The target is a bacterial peptidase.

Target sequence: MIKSFQHKGLERFFRTGSKAGIQAAHESRLRRQLARMDVAGRPEDMNLPGWDLHGLQGKEKGRLSVSVNGNWRMTFEFDGADAVLVDYEDYH

Starting minibinder sequence: MKREEAIAKVRKLDKEFRKLMDKYVKKKMAEGMTKKEAVKDAARNTPAWSIVLLYPLPADIEKDIEEATEKNLKEYEKMFKAAIKALKELLKQ

A model of the two together, with the target as the first chain:
Amino acid sequence: MIKSFQHKGLERFFRTGSKAGIQAAHESRLRRQLARMDVAGRPEDMNLPGWDLHGLQGKEKGRLSVSVNGNWRMTFEFDGADAVLVDYEDYH
Amino acid sequence: MKREEAIAKVRKLDKEFRKLMDKYVKKKMAEGMTKKEAVKDAARNTPAWSIVLLYPLPADIEKDIEEATEKNLKEYEKMFKAAIKALKELLKQ
């Protein structure tokens, strides 16, 4: 289950469907990734073709990343079976 | 043409996968599980658990297949085949 977000626009999208805080072109992908994350019980459940699940390094060690589109990614952590601190960012 | 053939193959496997999952979920619910518990039980007992967890999300699977590259479609094919094999073995028990 998703318990917390770092990105307010993404949180509003998850809770209400409002696209105001996200890229409109990412709507379908973000919805599918969030729906999957909400039922995931462990990080490996996010390992789907084309999502490029991987752990981050350095100061973000312990965080995981999946690709949204282009340079955009969704990052998160798992606390037991729950996804927490979910963020959505342009990474170049 | 080649990508469309790969999509058609994965869709066919998804259809077979869904039939087996329907049987498994029905069996587990008759034993007292909820649908959600039955899906989680299937995921714990198959090596392709990430595909099994998509069972309740058929529109999302279809969208992912439609957007997938040929490389990703080959990966989906492998995952669906593994899930189908495991579900057939579980249903024998």

The structures and every effect on binding described here come from computation, not from experiment.

The first candidate makes two changes to the starting design, our initial baseline: L53E and D64E. The binder's L53, in helix 3, rests against the target's R36 and D45, while D64, in helix 4, forms a salt bridge with the target's R32. The pair underperforms in silico and is dropped. No reliable binding arrangement emerges, so there are no new contacts to read, and neither change can be blamed alone.

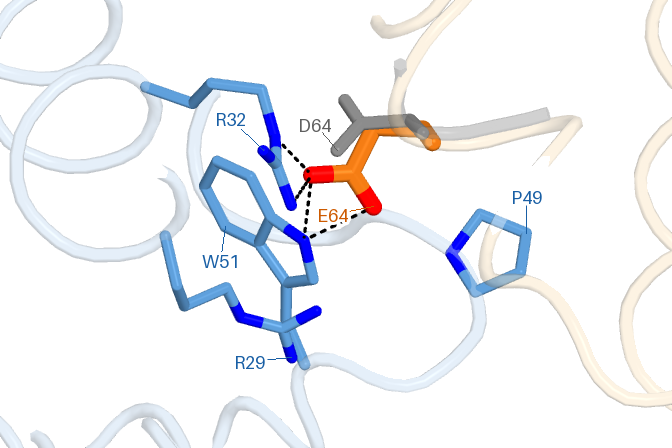
D64E is shown with target R29, R32, P49 and W51, with the old side chain gray, the new one orange and the target's residues blue. These views use one predicted model apiece and draw its polar contacts as dashes; some don't hold up in repeat predictions, and the text doesn't count them.

Next comes S50Y, in helix 3, where the serine makes a backbone hydrogen bond to target R36. This candidate is predicted to bind worse than the baseline. Its placement on the target is uncertain, but a tyrosine ring may simply need more room than this site offers.

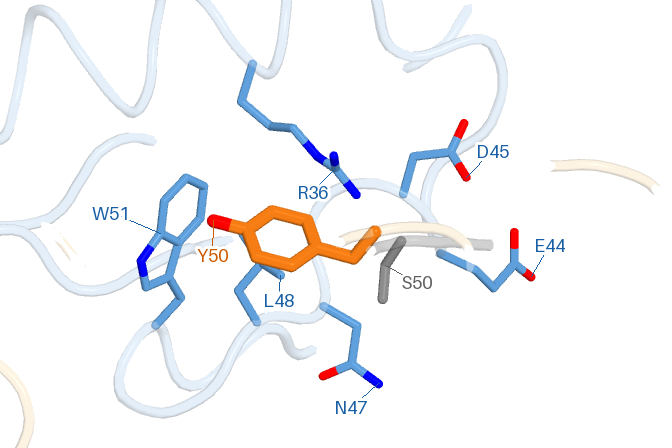
S50Y is laid onto the earlier design's pose, beside target R36, E44, D45, N47, L48 and W51.

Y76D alters helix 5, where the tyrosine joins the binder's N72, E75 and M79 around P49, a proline in a target loop. The change underperforms in silico, and the complex has no well-defined geometry. Aromatic rings often stack favorably on proline, and a short, charged aspartate probably cannot replace that surface.

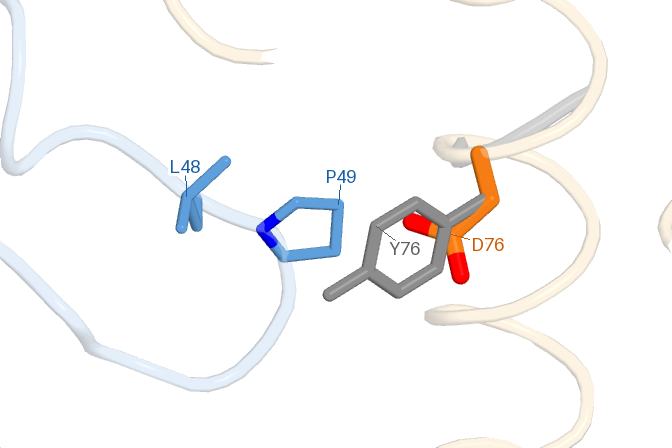
Y76D is superimposed on the earlier design's pose, with target L48 and P49.

Y76L replaces the same ring against target P49 with a leucine. Predicted binding is again worse than the baseline's. There is no trustworthy model of the new contacts, though the result suggests that hydrophobicity alone is not enough here.

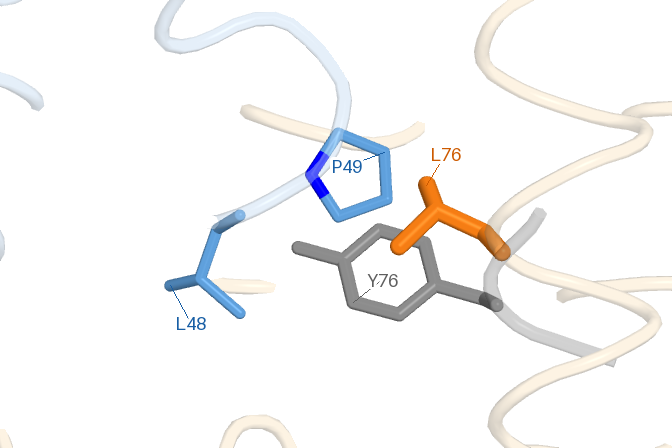
Y76L is shown with target L48 and P49.

S50D and Y76I come together, changing both the serine bonded to target R36 and the tyrosine lying on target P49. In silico, the combination underperforms. The binder cannot be placed with confidence, and this candidate alone does not tell us which change does the harm.

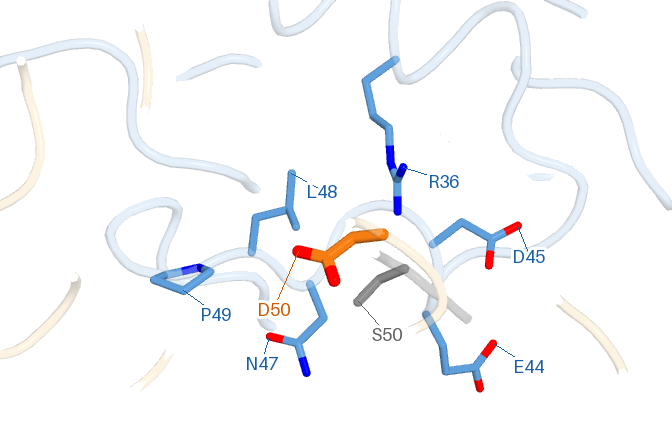
S50D is laid onto the earlier design's pose, among target R36, E44, D45, N47, L48 and P49.

Y76I is then made on its own, keeping S50 and replacing only the ring on target P49. It too is predicted to bind worse, with no settled binding mode, so the starting design remains the baseline. Isoleucine presumably lacks the broad, flat face of tyrosine. Since this change suffices for a loss, the effect of S50D stays unknown.

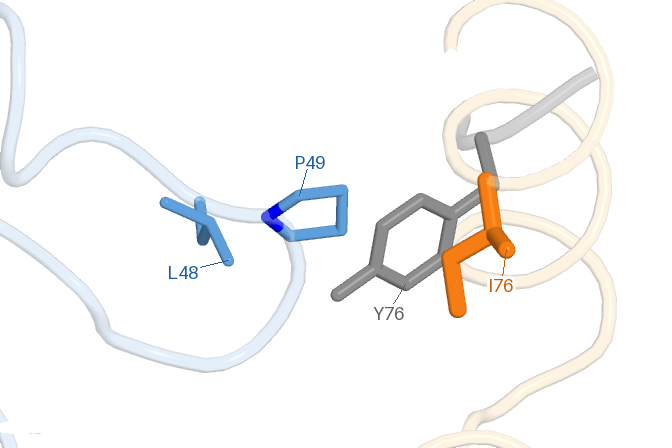
Y76I appears beside target L48 and P49.

K63E reverses a charge in helix 4, where the lysine lies against target R32. The candidate outperforms the baseline in silico and takes its place. E63 still leans on R32, but now forms salt bridges with target R31 and R32 and a hydrogen bond to target S28. The likely reason is electrostatic, as an acid suits this arginine-rich target helix better than another positive charge does.

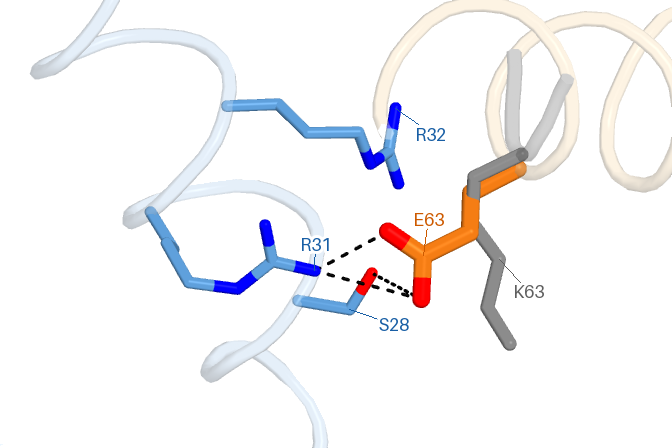
K63E is shown with target S28, R31 and R32.

With E63 in place, S50N revisits the serine and its backbone hydrogen bond to target R36. Predicted binding is essentially unchanged, and the serine stays. N50 keeps that bond and adds one to the backbone of target N47, while the binder's L54 gains contact with R36. A modest polar side chain seems to be tolerated, though the extra contacts bring no evident benefit.

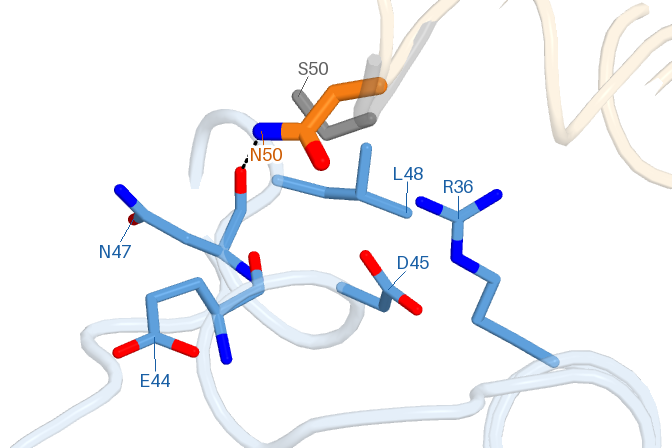
S50N is drawn among target R36, E44, D45, N47 and L48.

D64N neutralizes the aspartate that touches target R32 and forms a salt bridge with it. This candidate is predicted to bind better and becomes the baseline. N64 holds R32 through a hydrogen bond instead. The contacts do not make the gain obvious, but with the binder's D60, E63 and E67 nearby, an amide may ease repulsion among the acids while still engaging the arginine.

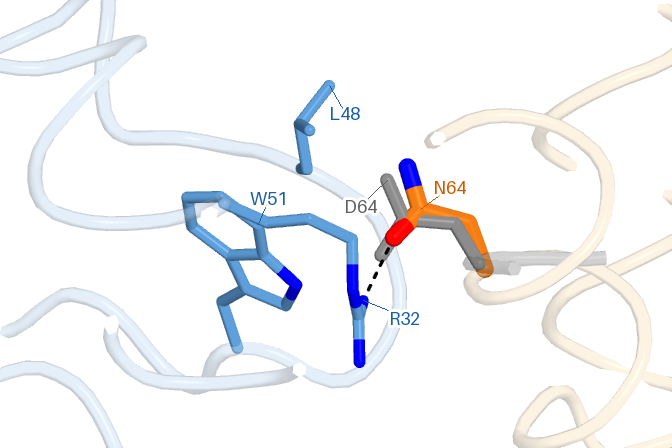
D64N is shown near target R32, L48 and W51.

In helix 5, M79E replaces a methionine that sits against target P49. The change underperforms in silico and is set aside. E79 finds no lasting partner on the target, so the cost probably lies in losing some of the nonpolar cover around the proline.

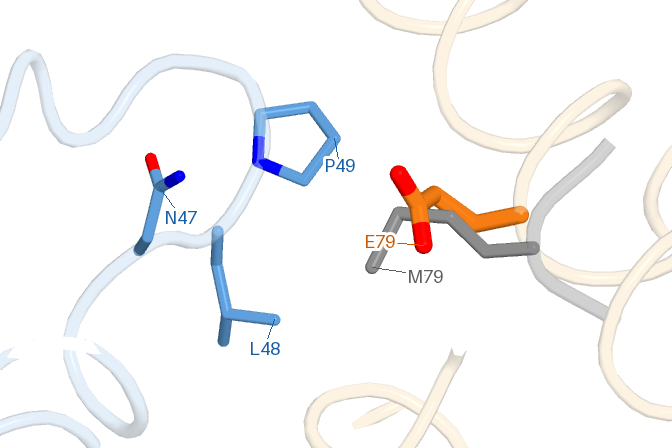
M79E appears with target N47, L48 and P49.

L54P changes a helix 3 leucine that, in this baseline, only grazes target R36 and L48. The candidate is predicted to bind worse. P54 retains a faint contact with R36; elsewhere, the binder's L53 picks up target V39 and its L57 loses target A35. Proline has no backbone NH to donate and may distort the helix here, shifting its neighbors.

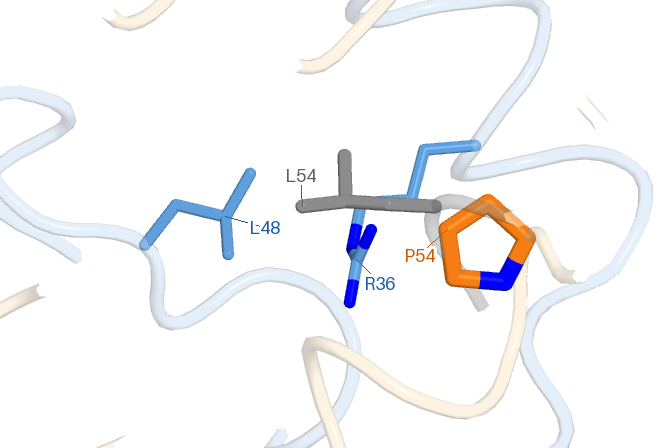
L54P is shown beside target R36 and L48.

W49P and L53M arrive together in helix 3. In the baseline, the tryptophan lies across target R42, E44 and D45, and the leucine meets D45. The pair outperforms in silico by a wide margin, and both changes are carried forward. The binder's new P49 only brushes the tryptophan's partners, while M53 reaches target V39 as well as D45, and the binder's S50 settles against target N47 and L48. There are apparent costs too: the binder's R44 approaches the like-charged target R42, and E63 loses its hydrogen bond to target S28. Removing a bulky ring and adding a flexible methionine may let the helix seat more snugly, but the credit cannot be divided between them.

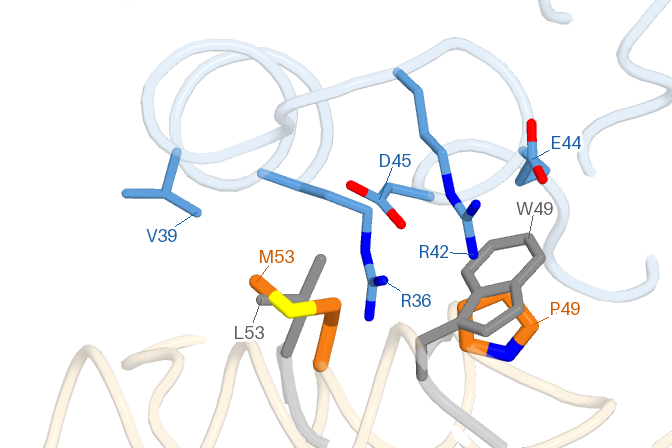
W49P and L53M are shown with target R36, V39, R42, E44 and D45.

The next candidate combines E63D and N64M. The glutamate forms salt bridges with target R31 and R32, and the asparagine hydrogen-bonds to R32. Binding is predicted to be worse, so neither change is kept. D63 touches R32 but makes neither bridge, and M64 hardly reaches it. The binder's D60 gains a bridge to R32 and L54 meets target R36, evidently without compensating. The shorter acid, the missing amide or both could be responsible.

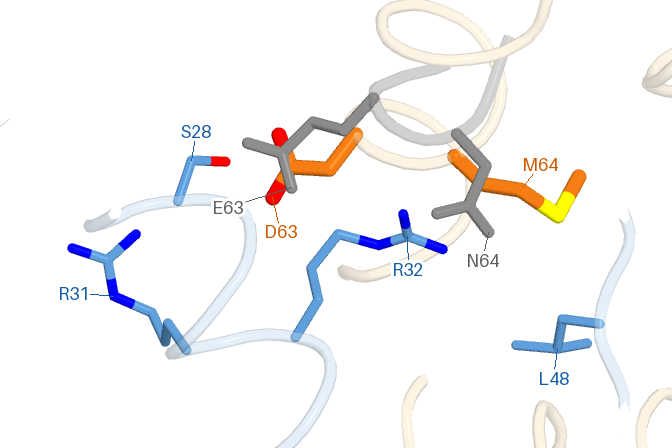
E63D and N64M are drawn with target S28, R31, R32 and L48.

Further along helix 4, E67I removes a glutamate that forms salt bridges with target R29 and R32. This candidate underperforms heavily in silico. I67 makes only glancing contact with R29, and E63 loses its bridge to target R31, although D60 gains one to target R36. A nonpolar side chain cannot pair with the arginines, and the size of the loss suggests that E67 anchors this helix.

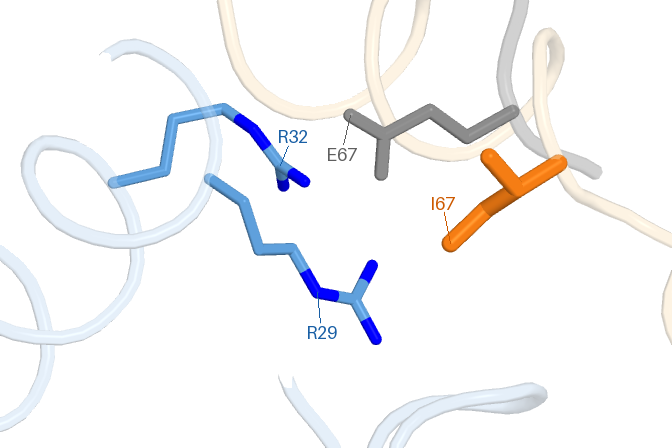
E67I is shown with target R29 and R32.

P56L changes a helix 3 proline that has no persistent contact with the target. The candidate is predicted to bind better and becomes the new baseline. L56 has no persistent contact either, while E63 regains its hydrogen bond to target S28 and gives up its bridge to target R32. These contacts do not explain the gain; an indirect effect on the shape of the helix is one possibility.

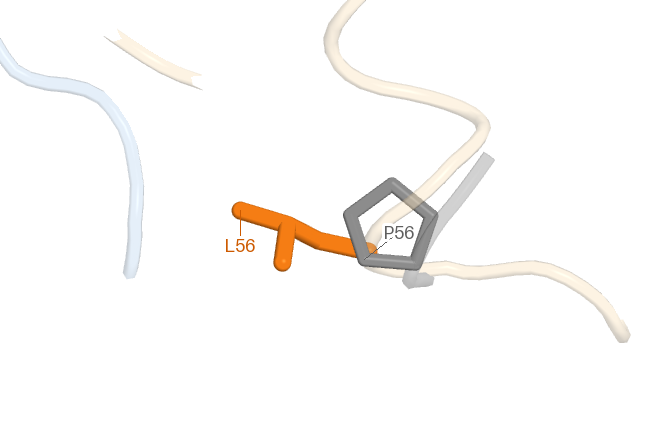
P56L is shown with no target residue close enough to draw.

N64Q and E67R are made together, altering the asparagine that hydrogen-bonds to target R32 and the glutamate that pairs with target R29 and R32. Predicted binding is far worse, and the baseline stands. Q64 only skims target R32 and W51, R67 puts a positive charge next to R32, and E63 switches its bridge from target R31 to R32. Charge repulsion is a plausible cause, in keeping with the loss of the acid in E67I, but the glutamine may contribute.

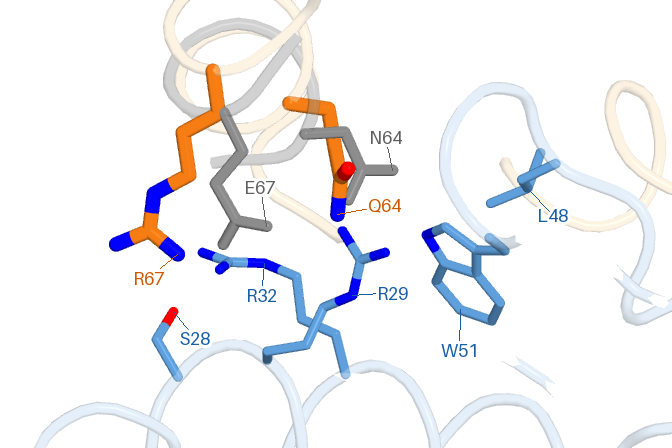
N64Q and E67R appear among target S28, R29, R32, L48 and W51.

Y76V returns to the tyrosine resting on target P49. In silico, it underperforms the baseline by a large margin. V76 still touches the proline, and the binder's L56 now meets target V39, so the contacts alone do not account for the drop. Taken with aspartate, leucine and isoleucine, valine suggests that this site depends on the tyrosine's size or aromatic face.

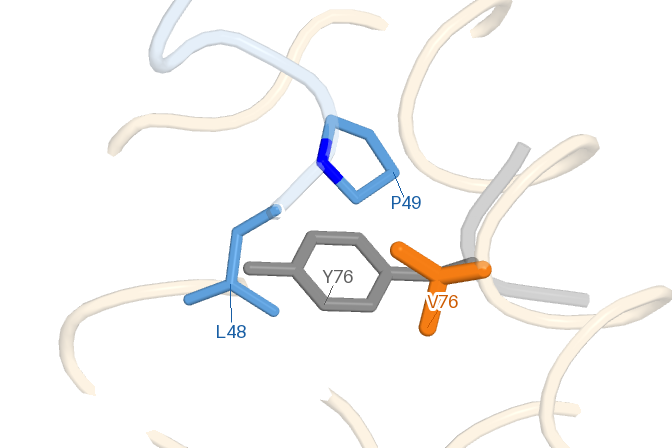
Y76V is drawn beside target L48 and P49.

N72E changes another helix 5 residue that lies against target P49. It performs about the same in silico, and the asparagine is retained. E72 keeps the proline contact and extends to target G50, which suggests a fairly permissive position where extra reach earns little.

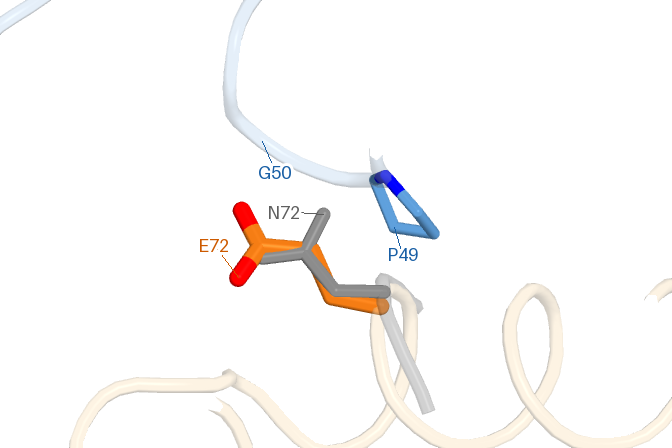
N72E is shown with target P49 and G50.

The best design overall carries W49P, L53M, P56L, K63E and D64N. It is predicted to bind far better than the starting design, and its interface is modelled with confidence.

Final sequence: MKREEAIAKVRKLDKEFRKLMDKYVKKKMAEGMTKKEAVKDAARNTPAPSIVMLYLLPADIEENIEEATEKNLKEYEKMFKAAIKALKELLKQ

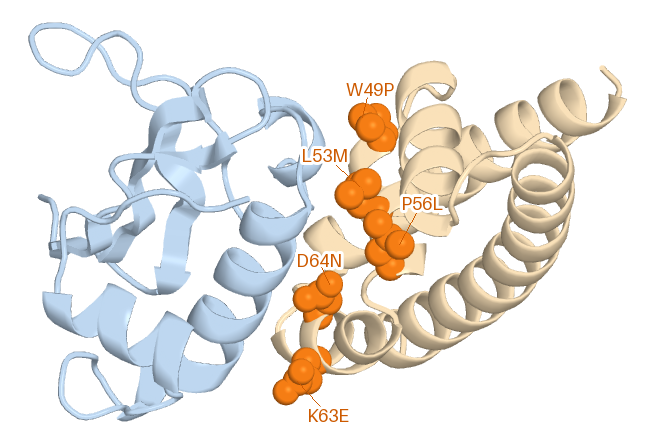
The whole final complex is shown with the target pale blue, the binder pale orange and the side chains that differ from the start as orange spheres.

Against the target's basic helix, at R29, R31 and R32, the predictions favor glutamates at binder positions 63 and 67, with a neutral asparagine at 64 to hydrogen-bond to R32. They disfavor lysine at 63, and both candidates that give up the acid at 67 fare much worse. Around the target's P49, they favor tyrosine at binder position 76 and methionine at 79. An acid at either position, or an aliphatic substitute at 76, is predicted to weaken binding, whereas 72 accepts asparagine or glutamate.

Between these patches, facing target R36, V39 and E44 through L48, the predictions favor the pairing of a compact proline at binder position 49 with a flexible methionine at 53, along with a small, neutral polar residue at 50 rather than a bulky ring. Proline has to be judged site by site, since leucine is preferred to it at both 54 and 56, even though 56 makes no steady contact with the target in the final model.